The binder in this series covers a largely helical, arginine-rich face of a bacterial Rho termination factor N-terminal domain-containing protein. A few leucines, histidines and acidic residues sit among the positive charges. All structures here are predictions, and every verdict on binding is computed from them rather than measured.

Target sequence: MPYTYDELKGKTVAELREIAAGIEHEAVQGYTQLNKEHLLAALAKALNLDTHTRHKVTGIDKANVKSQMKALKKERDAALETHDRAQLKKVRRQMHALRRSLRRSAASVAKKEKK

Starting binder, a 90-residue miniprotein: SLDDDIDLFEKLAIEARKNGPPSDDQIEATGQQFNKITDAVADLAIMGDEDQFEYYKDKFGDLLDRLVKKYPNDQVLKDMREEFIELMSD

The predicted pose of the binder on its target:
């Protein structure tokens, strides 16, 4: 069964360590040295979980993504206007990460529909 | 059209460099056009229009390559080309 952040949060440090032992991910390297809070954060990163105690979202929240993209475009335009090249590059990378996620989700849906 | 947008970008980039290095206003105008094109190309990929995505990715990428070759000491163009390659990566 897939784990949610809330399910992991309710587990003991020993249980979390057992889960970390079965995961091959850089974020959980050294997991035996982590306290519960750090280990929980590492597992959430390794399993790509929503750390805001919400269930993993399957599919696209179009309104949330649209709002995030609009805010990023505003930051990008502001950085361009002030000639802040470092900020401009940072915002473009954030936009790219969000778009890549949308593209992968849309491609998955399209493949299922063509079956 | 995205073809028209790319043509305008080329004109802006060349005009900005006819009389020496581009002014801050010319860099901003070219940057706004860069943003418009990259948004449109990325949207093609999100919509699943893979043939159009690849076509315009290659078309604008080739234009940026030509501009960097034409102005080999222009760091603004080199940065734009590098950013475009990164933005179009998976």
């Amino acid at each position: 069964m897939p784990y949610t952040y809330d399910e992991l949060k309710g587990k003991t440090v020993a249980e979390l360590r057992e889960i970390a032992a079965g995961i091959e991910h850089e974020a959980v390297q050294g997991y035996t040295q982590l306290n519960k809070e750090h280990l929980l954060a590492a597992l959430a990163k390794a399993l790509n979980l929503d750390t805001h105690t919400r269930h993993k979202v399957t599919g696209i929240d179009k309104a949330n993504v649209k709002s995030q993209m609009k805010a990023l475009k505003k930051e990008r335009d502001a950085a361009l206007e002030t000639h802040d090249r470092a900020q401009l590059k940072k915002v473009r990378r954030q936009m790219h990460a969000l778009r890549r996620s949308l593209r992968r989700s849309a491609a998955s849906v399209a493949k299922k529909e063509k079956k | 059209s995205l073809d028209d947008d790319i043509d305008l970008f080329e004109k802006l980039a060349i005009e900005a460099r006819k009389n020496g290095p581009p002014s801050d206003d010319q860099i901003e105008a070219t940057g706004q056009q860069f943003n418009k094109i990259t948004d449109a190309v990325a949207d093609l990929a999100i919509m699943g229009d893979e043939d159009q995505f690849e076509y315009y990715k290659d078309k604008f990428g080739d234009l940026l390559d030509r501009l960097v070759k034409k102005y080999p000491n222009d760091q603004v163009l080199k940065d734009m080309r590098e950013e475009f390659i990164e933005l179009m990566s998976d």

The binder meets this surface mainly with helices 2 and 4. On helix 2, D39 forms salt bridges with the target's R76 and R99. On helix 4, D79, E83 and E86 pair with the target's R85, R92 and R93, respectively. Each mutant is compared with the parent sequence, meaning the best design up to that point.

The first mutant, E83S, leaves predicted affinity about where it was. The glutamate's salt bridge to target R92 gives way to a glancing contact from serine, and the binder also loses some packing against target L80 and R103. The contacts do not explain why these losses cost so little. The parent sequence stays as it is.

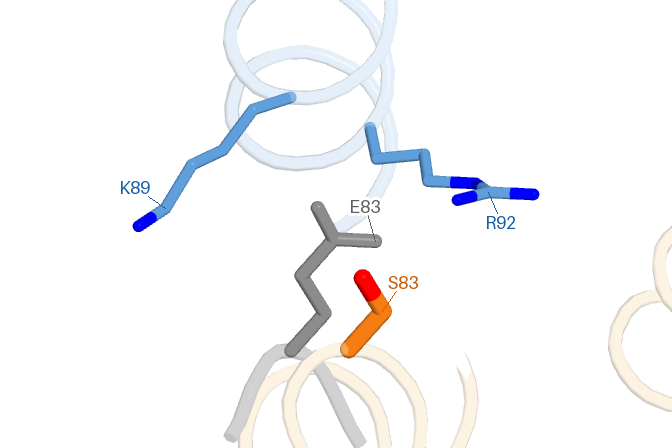
E83S beside target K89 and R92, with the old side chain in gray, the new one in orange and target residues in blue. Each close-up shows one of several predicted models, with close polar atoms joined by dashes; only those that persist from model to model count as bonds in the text.

D4E and D7E together make no appreciable difference in silico. Both lengthen an acidic side chain on helix 1, and neither position holds a steady contact with the target before or after. They are not kept.

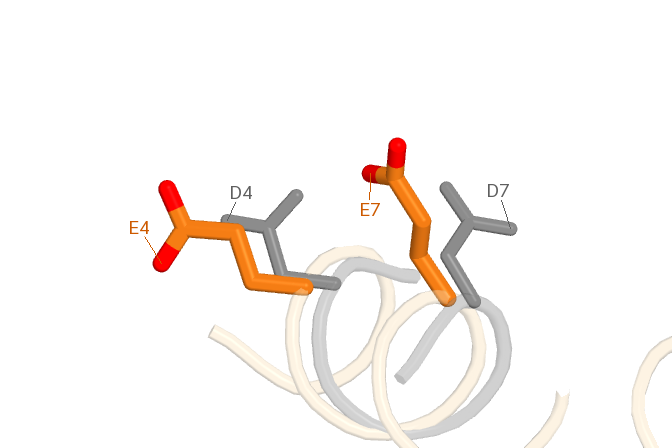
D4E and D7E, with no target residue near enough to draw.

With E28V, on helix 2, predicted affinity rises sharply. The original glutamate lies against the target's E81, putting negative charges side by side. Valine rests against the same residue without a charge, so the gain probably comes from relieving repulsion while preserving contact. V28 joins the parent sequence.

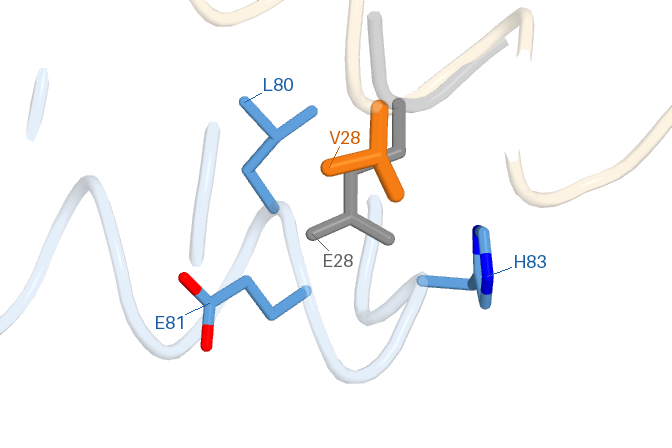
E28V beside target L80, E81 and H83.

Tried on this new background, E83S is expected to enhance affinity. Here the glutamate leans on target K89 and makes no salt bridge to R92, while serine again just grazes R92. With no ion pair to give up, shortening a long, flexible side chain may now pay off, which suggests that a mutation's value depends on its background. S83 is carried forward.

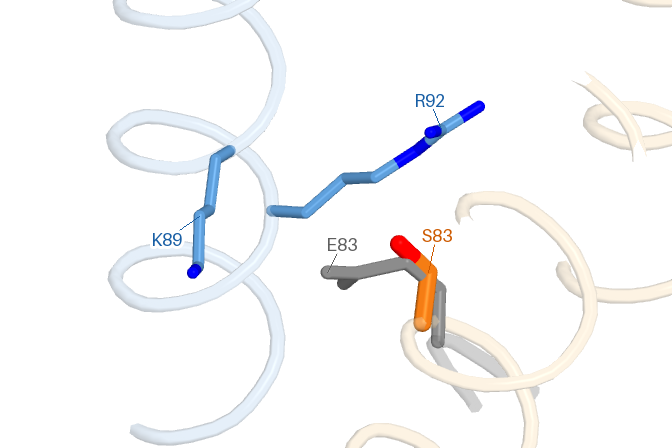
E83S in the V28 background, beside target K89 and R92.

The double mutant V28N and Q32R underperforms the parent sequence in silico. N28 hydrogen-bonds to target E81, and R32 forms a salt bridge with E81 and lies against target L80, both of which Q32 only brushed. Extra polar contacts need not help, perhaps because polar groups must shed water to make them. Neither mutation is kept.

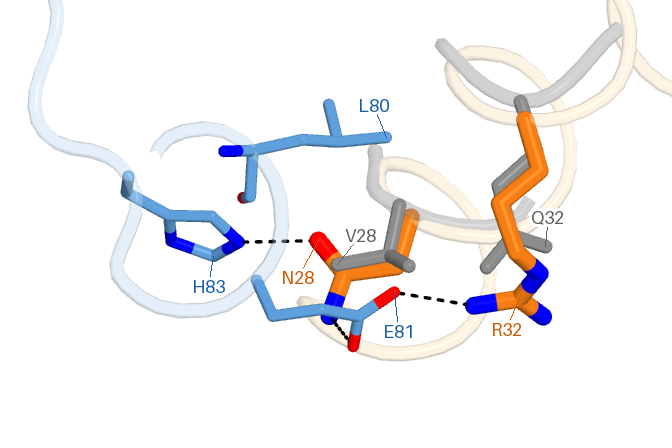
V28N and Q32R beside target L80, E81 and H83.

Q32R alone has no clear effect on predicted affinity. The salt bridge to target E81 still forms, apparently with little net benefit, so Q32 stays. This points to the loss of valine at position 28, alone or combined with the arginine, as the likely problem in the previous mutant.

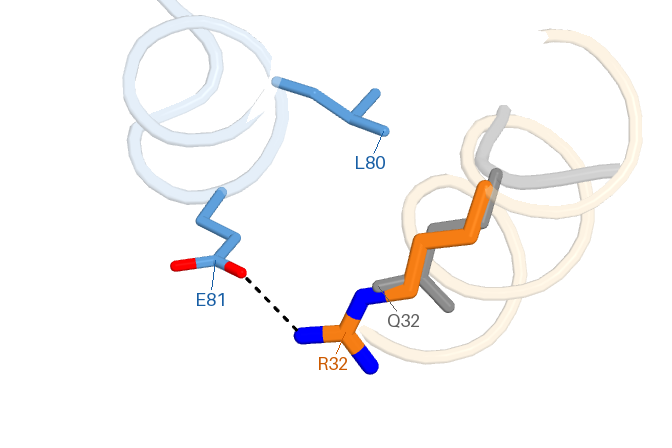
Q32R beside target L80 and E81.

N35Y, in the middle of helix 2, is predicted to diminish binding greatly. Asparagine sits against target R76 and hydrogen-bonds to D77 and R92. Tyrosine keeps the R76 contact and reaches target L80 and L88, but makes neither hydrogen bond. Nearby contacts rearrange too: the binder's F34 leaves target R92, while its E86 gains a salt bridge there. The added packing seems a poor exchange for a compact polar fit, and N35 remains.

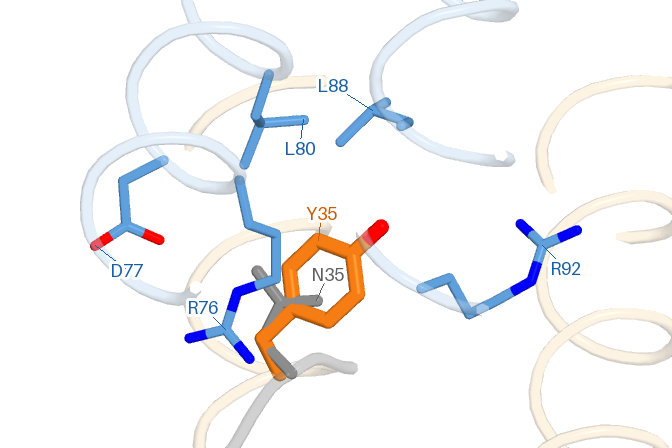
N35Y among target R76, D77, L80, L88 and R92.

When N35I is combined with S83K, predicted affinity falls steeply. The mutant cannot be placed reliably on the target, so there are no new contacts to interpret. Isoleucine cannot supply the asparagine's side-chain hydrogen bonds, and lysine would bring a positive charge near target R92. Either or both could be responsible, and both are dropped.

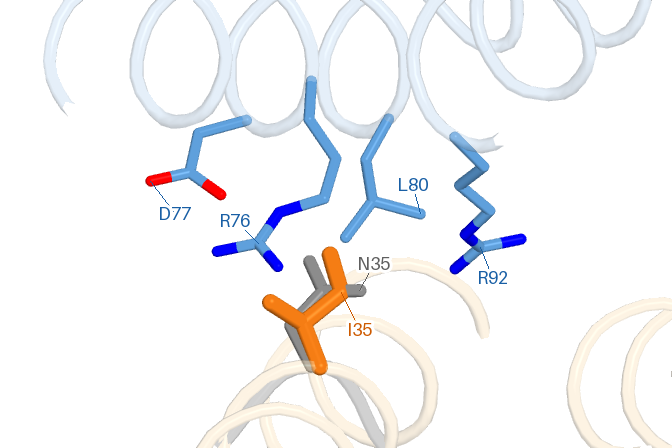
N35I laid onto the parent sequence's pose, beside target R76, D77, L80 and R92.

F34Y performs on a par with the parent sequence in silico. Either ring rests against target R92 from helix 2, and the added hydroxyl finds no new partner. The binder's E86 loses its packing with target R93, and its S89 loses a hydrogen bond to target H96, at no evident cost. Phenylalanine stays.

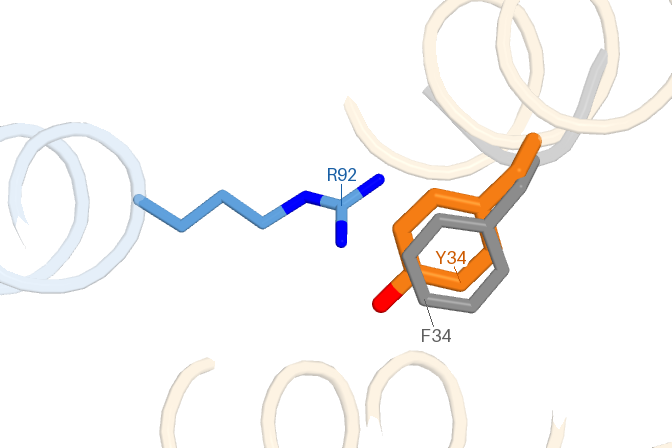
F34Y beside target R92.

Near the binder's C-terminus, E86D with S89Y is expected to reduce affinity substantially. The shorter aspartate loses both the packing and the salt bridge with target R93, and tyrosine loses the serine's side-chain hydrogen bond to target H96. Backbone hydrogen bonds to H96 survive at both positions. Farther away, binder D39 parts from target K73, and binder I46 from target R103. Lost reach to R93 is a plausible cause, though the two mutations cannot be separated. Neither is adopted.

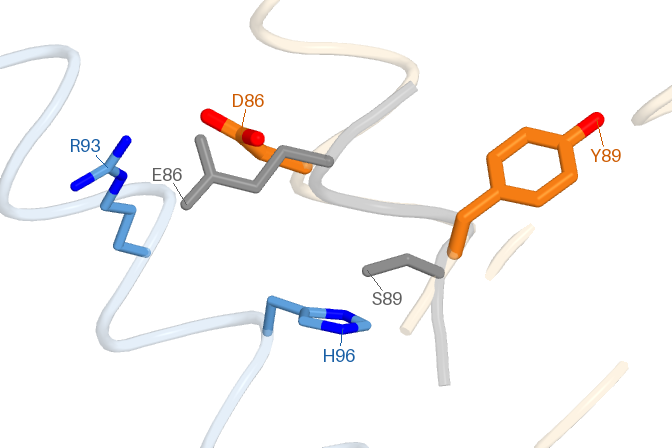
E86D and S89Y beside target R93 and H96.

Predicted affinity holds steady with A45L, toward the end of helix 2. Alanine already touches target R103, and the larger leucine reaches nothing more. The parent sequence keeps A45.

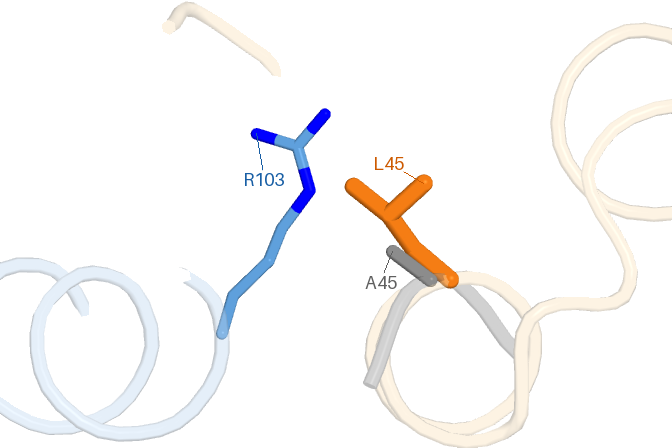
A45L beside target R103.

V76W and L87Q, both on helix 4, are together predicted to boost binding. Valine had no steady contact with the target, whereas tryptophan lies against its H83, R85 and L88. Glutamine gives up the leucine's packing against target R92 and H96, keeps the backbone hydrogen bond to H96 and adds a hydrogen bond to target R99.

Elsewhere, binder D24 gains a backbone hydrogen bond to target H83 and binder Q75 meets target R85, while the binder's N35 loses its bond to target D77 and its S89 the backbone bond to H96. The broad aromatic contact and the new polar link could each contribute, but neither mutation is tested alone. Both enter the parent sequence.

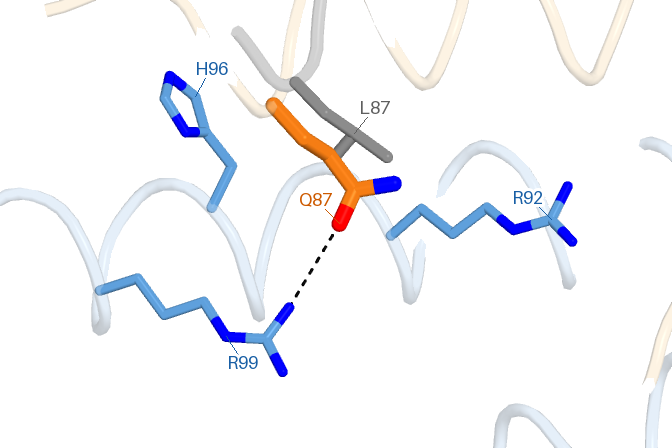
L87Q beside target R92, H96 and R99.

N35D leaves predicted binding essentially unchanged. Where asparagine hydrogen-bonded to target R92, aspartate forms salt bridges with target R76 and R92, but it also sits close to the target's negative D77. Attraction and repulsion may roughly cancel, and binder W76 also slips off target L88. N35 stays, although the position seems to tolerate another small polar residue.

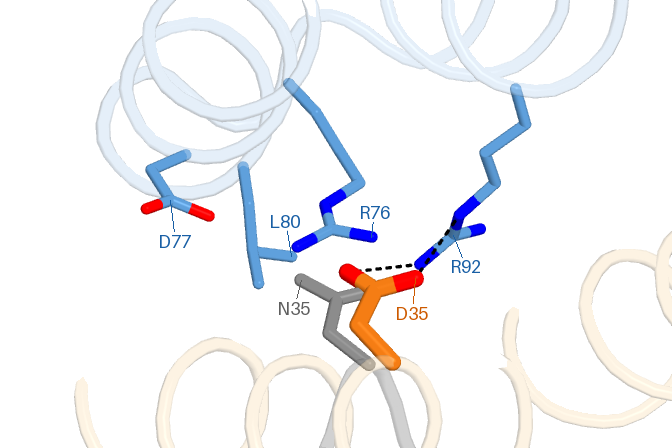
N35D among target R76, D77, L80 and R92.

On the updated parent sequence, Q32R again comes out level in silico. Glutamine now hydrogen-bonds to target E81, so the arginine's salt bridge only exchanges one polar link for another. It is not carried forward.

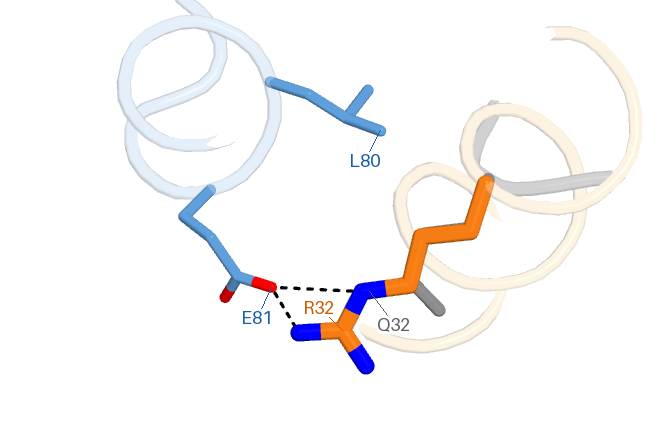
Q32R in the W76 and Q87 background, beside target L80 and E81.

Pairing Q32K with D79E barely moves predicted affinity. Lysine likewise turns the hydrogen bond with target E81 into a salt bridge. On helix 4, E79 keeps the aspartate's salt bridge to target R85 and adds packing there, while binder Q75 loses its own contact with R85 and binder N35 regains its bond to target D77. These look like even trades, and the parent sequence stands.

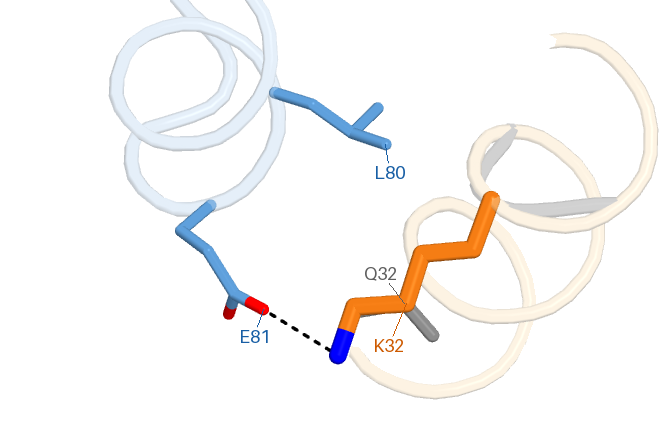
Q32K beside target L80 and E81.

A42M is expected neither to enhance nor to reduce affinity. Methionine on helix 2 rests against target R99 just as alanine does, and binder W76 loses touch with target L88. The longer side chain appears to offer no advantage, so A42 remains.

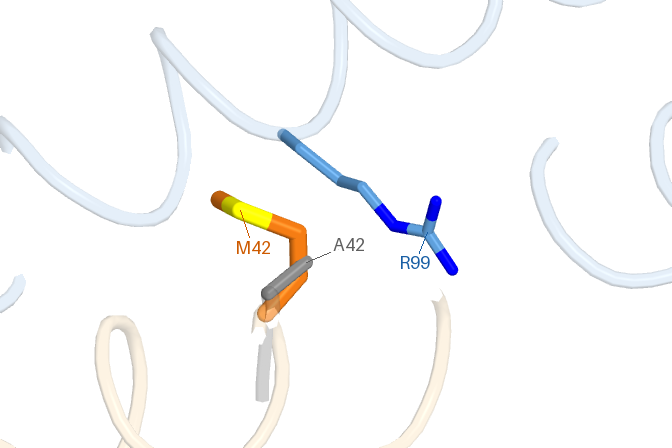
A42M beside target R99.

The I46L mutant roughly matches the parent sequence in silico. Leucine keeps the contacts with target L102 and R103 but loses R99, and the binder's neighboring A45 comes away from R103. This end of helix 2 seems to accept either hydrophobic shape, and I46 is retained.

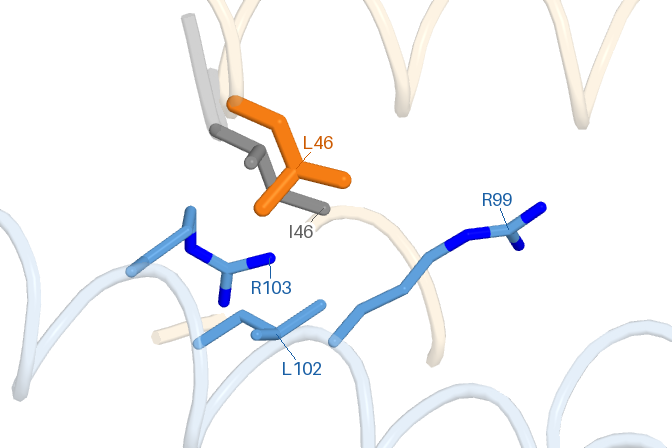
I46L beside target R99, L102 and R103.

The best design overall carries E28V, V76W, E83S and L87Q. It far outperforms the starting binder in silico, and its interface is predicted with confidence.

Final sequence: SLDDDIDLFEKLAIEARKNGPPSDDQIVATGQQFNKITDAVADLAIMGDEDQFEYYKDKFGDLLDRLVKKYPNDQWLKDMRESFIEQMSD

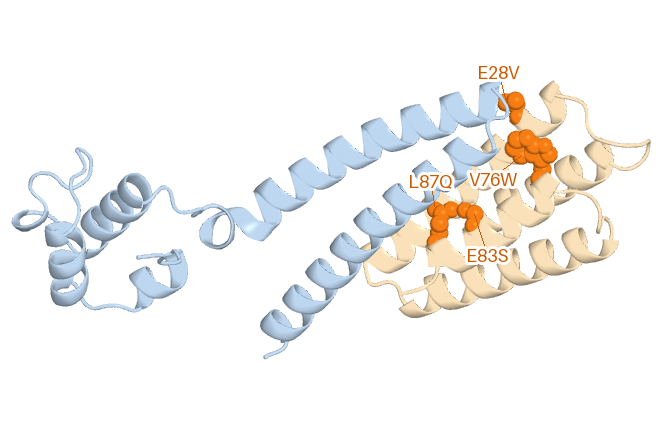
The final complex, with the target in pale blue, the binder in pale orange and side chains that differ from the start as orange spheres.

For this target, the predictions favor a binder that places acidic side chains within reach of the basic ones: D39 against target K73, R76 and R99, D79 against target R85, and E86 against target R93. The target's E81 calls for different treatment. Opposite it, nonpolar valine is favored at binder position 28, while a positive charge at position 32 does no better than glutamine.

In the center, binder position 35 suits a small polar residue, asparagine or aspartate, between target R76 and R92. An aromatic ring at position 34 also meets R92, and serine is preferred to glutamate at position 83 once V28 is present. Binder W76 and Q87 are favored as a pair, the first covering target H83, R85 and L88 and the second hydrogen-bonding to target R99. Nonpolar residues at binder positions 42, 45 and 46 cover target R99, L102 and R103, with no predicted reward for extra bulk at 42 or 45.

The predictions argue against an acid at binder position 28, the V28N and Q32R pair, tyrosine at position 35, N35I together with S83K, and E86D together with S89Y. They also suggest judging each new salt bridge or hydrogen bond by what it replaces and which charges lie next to it.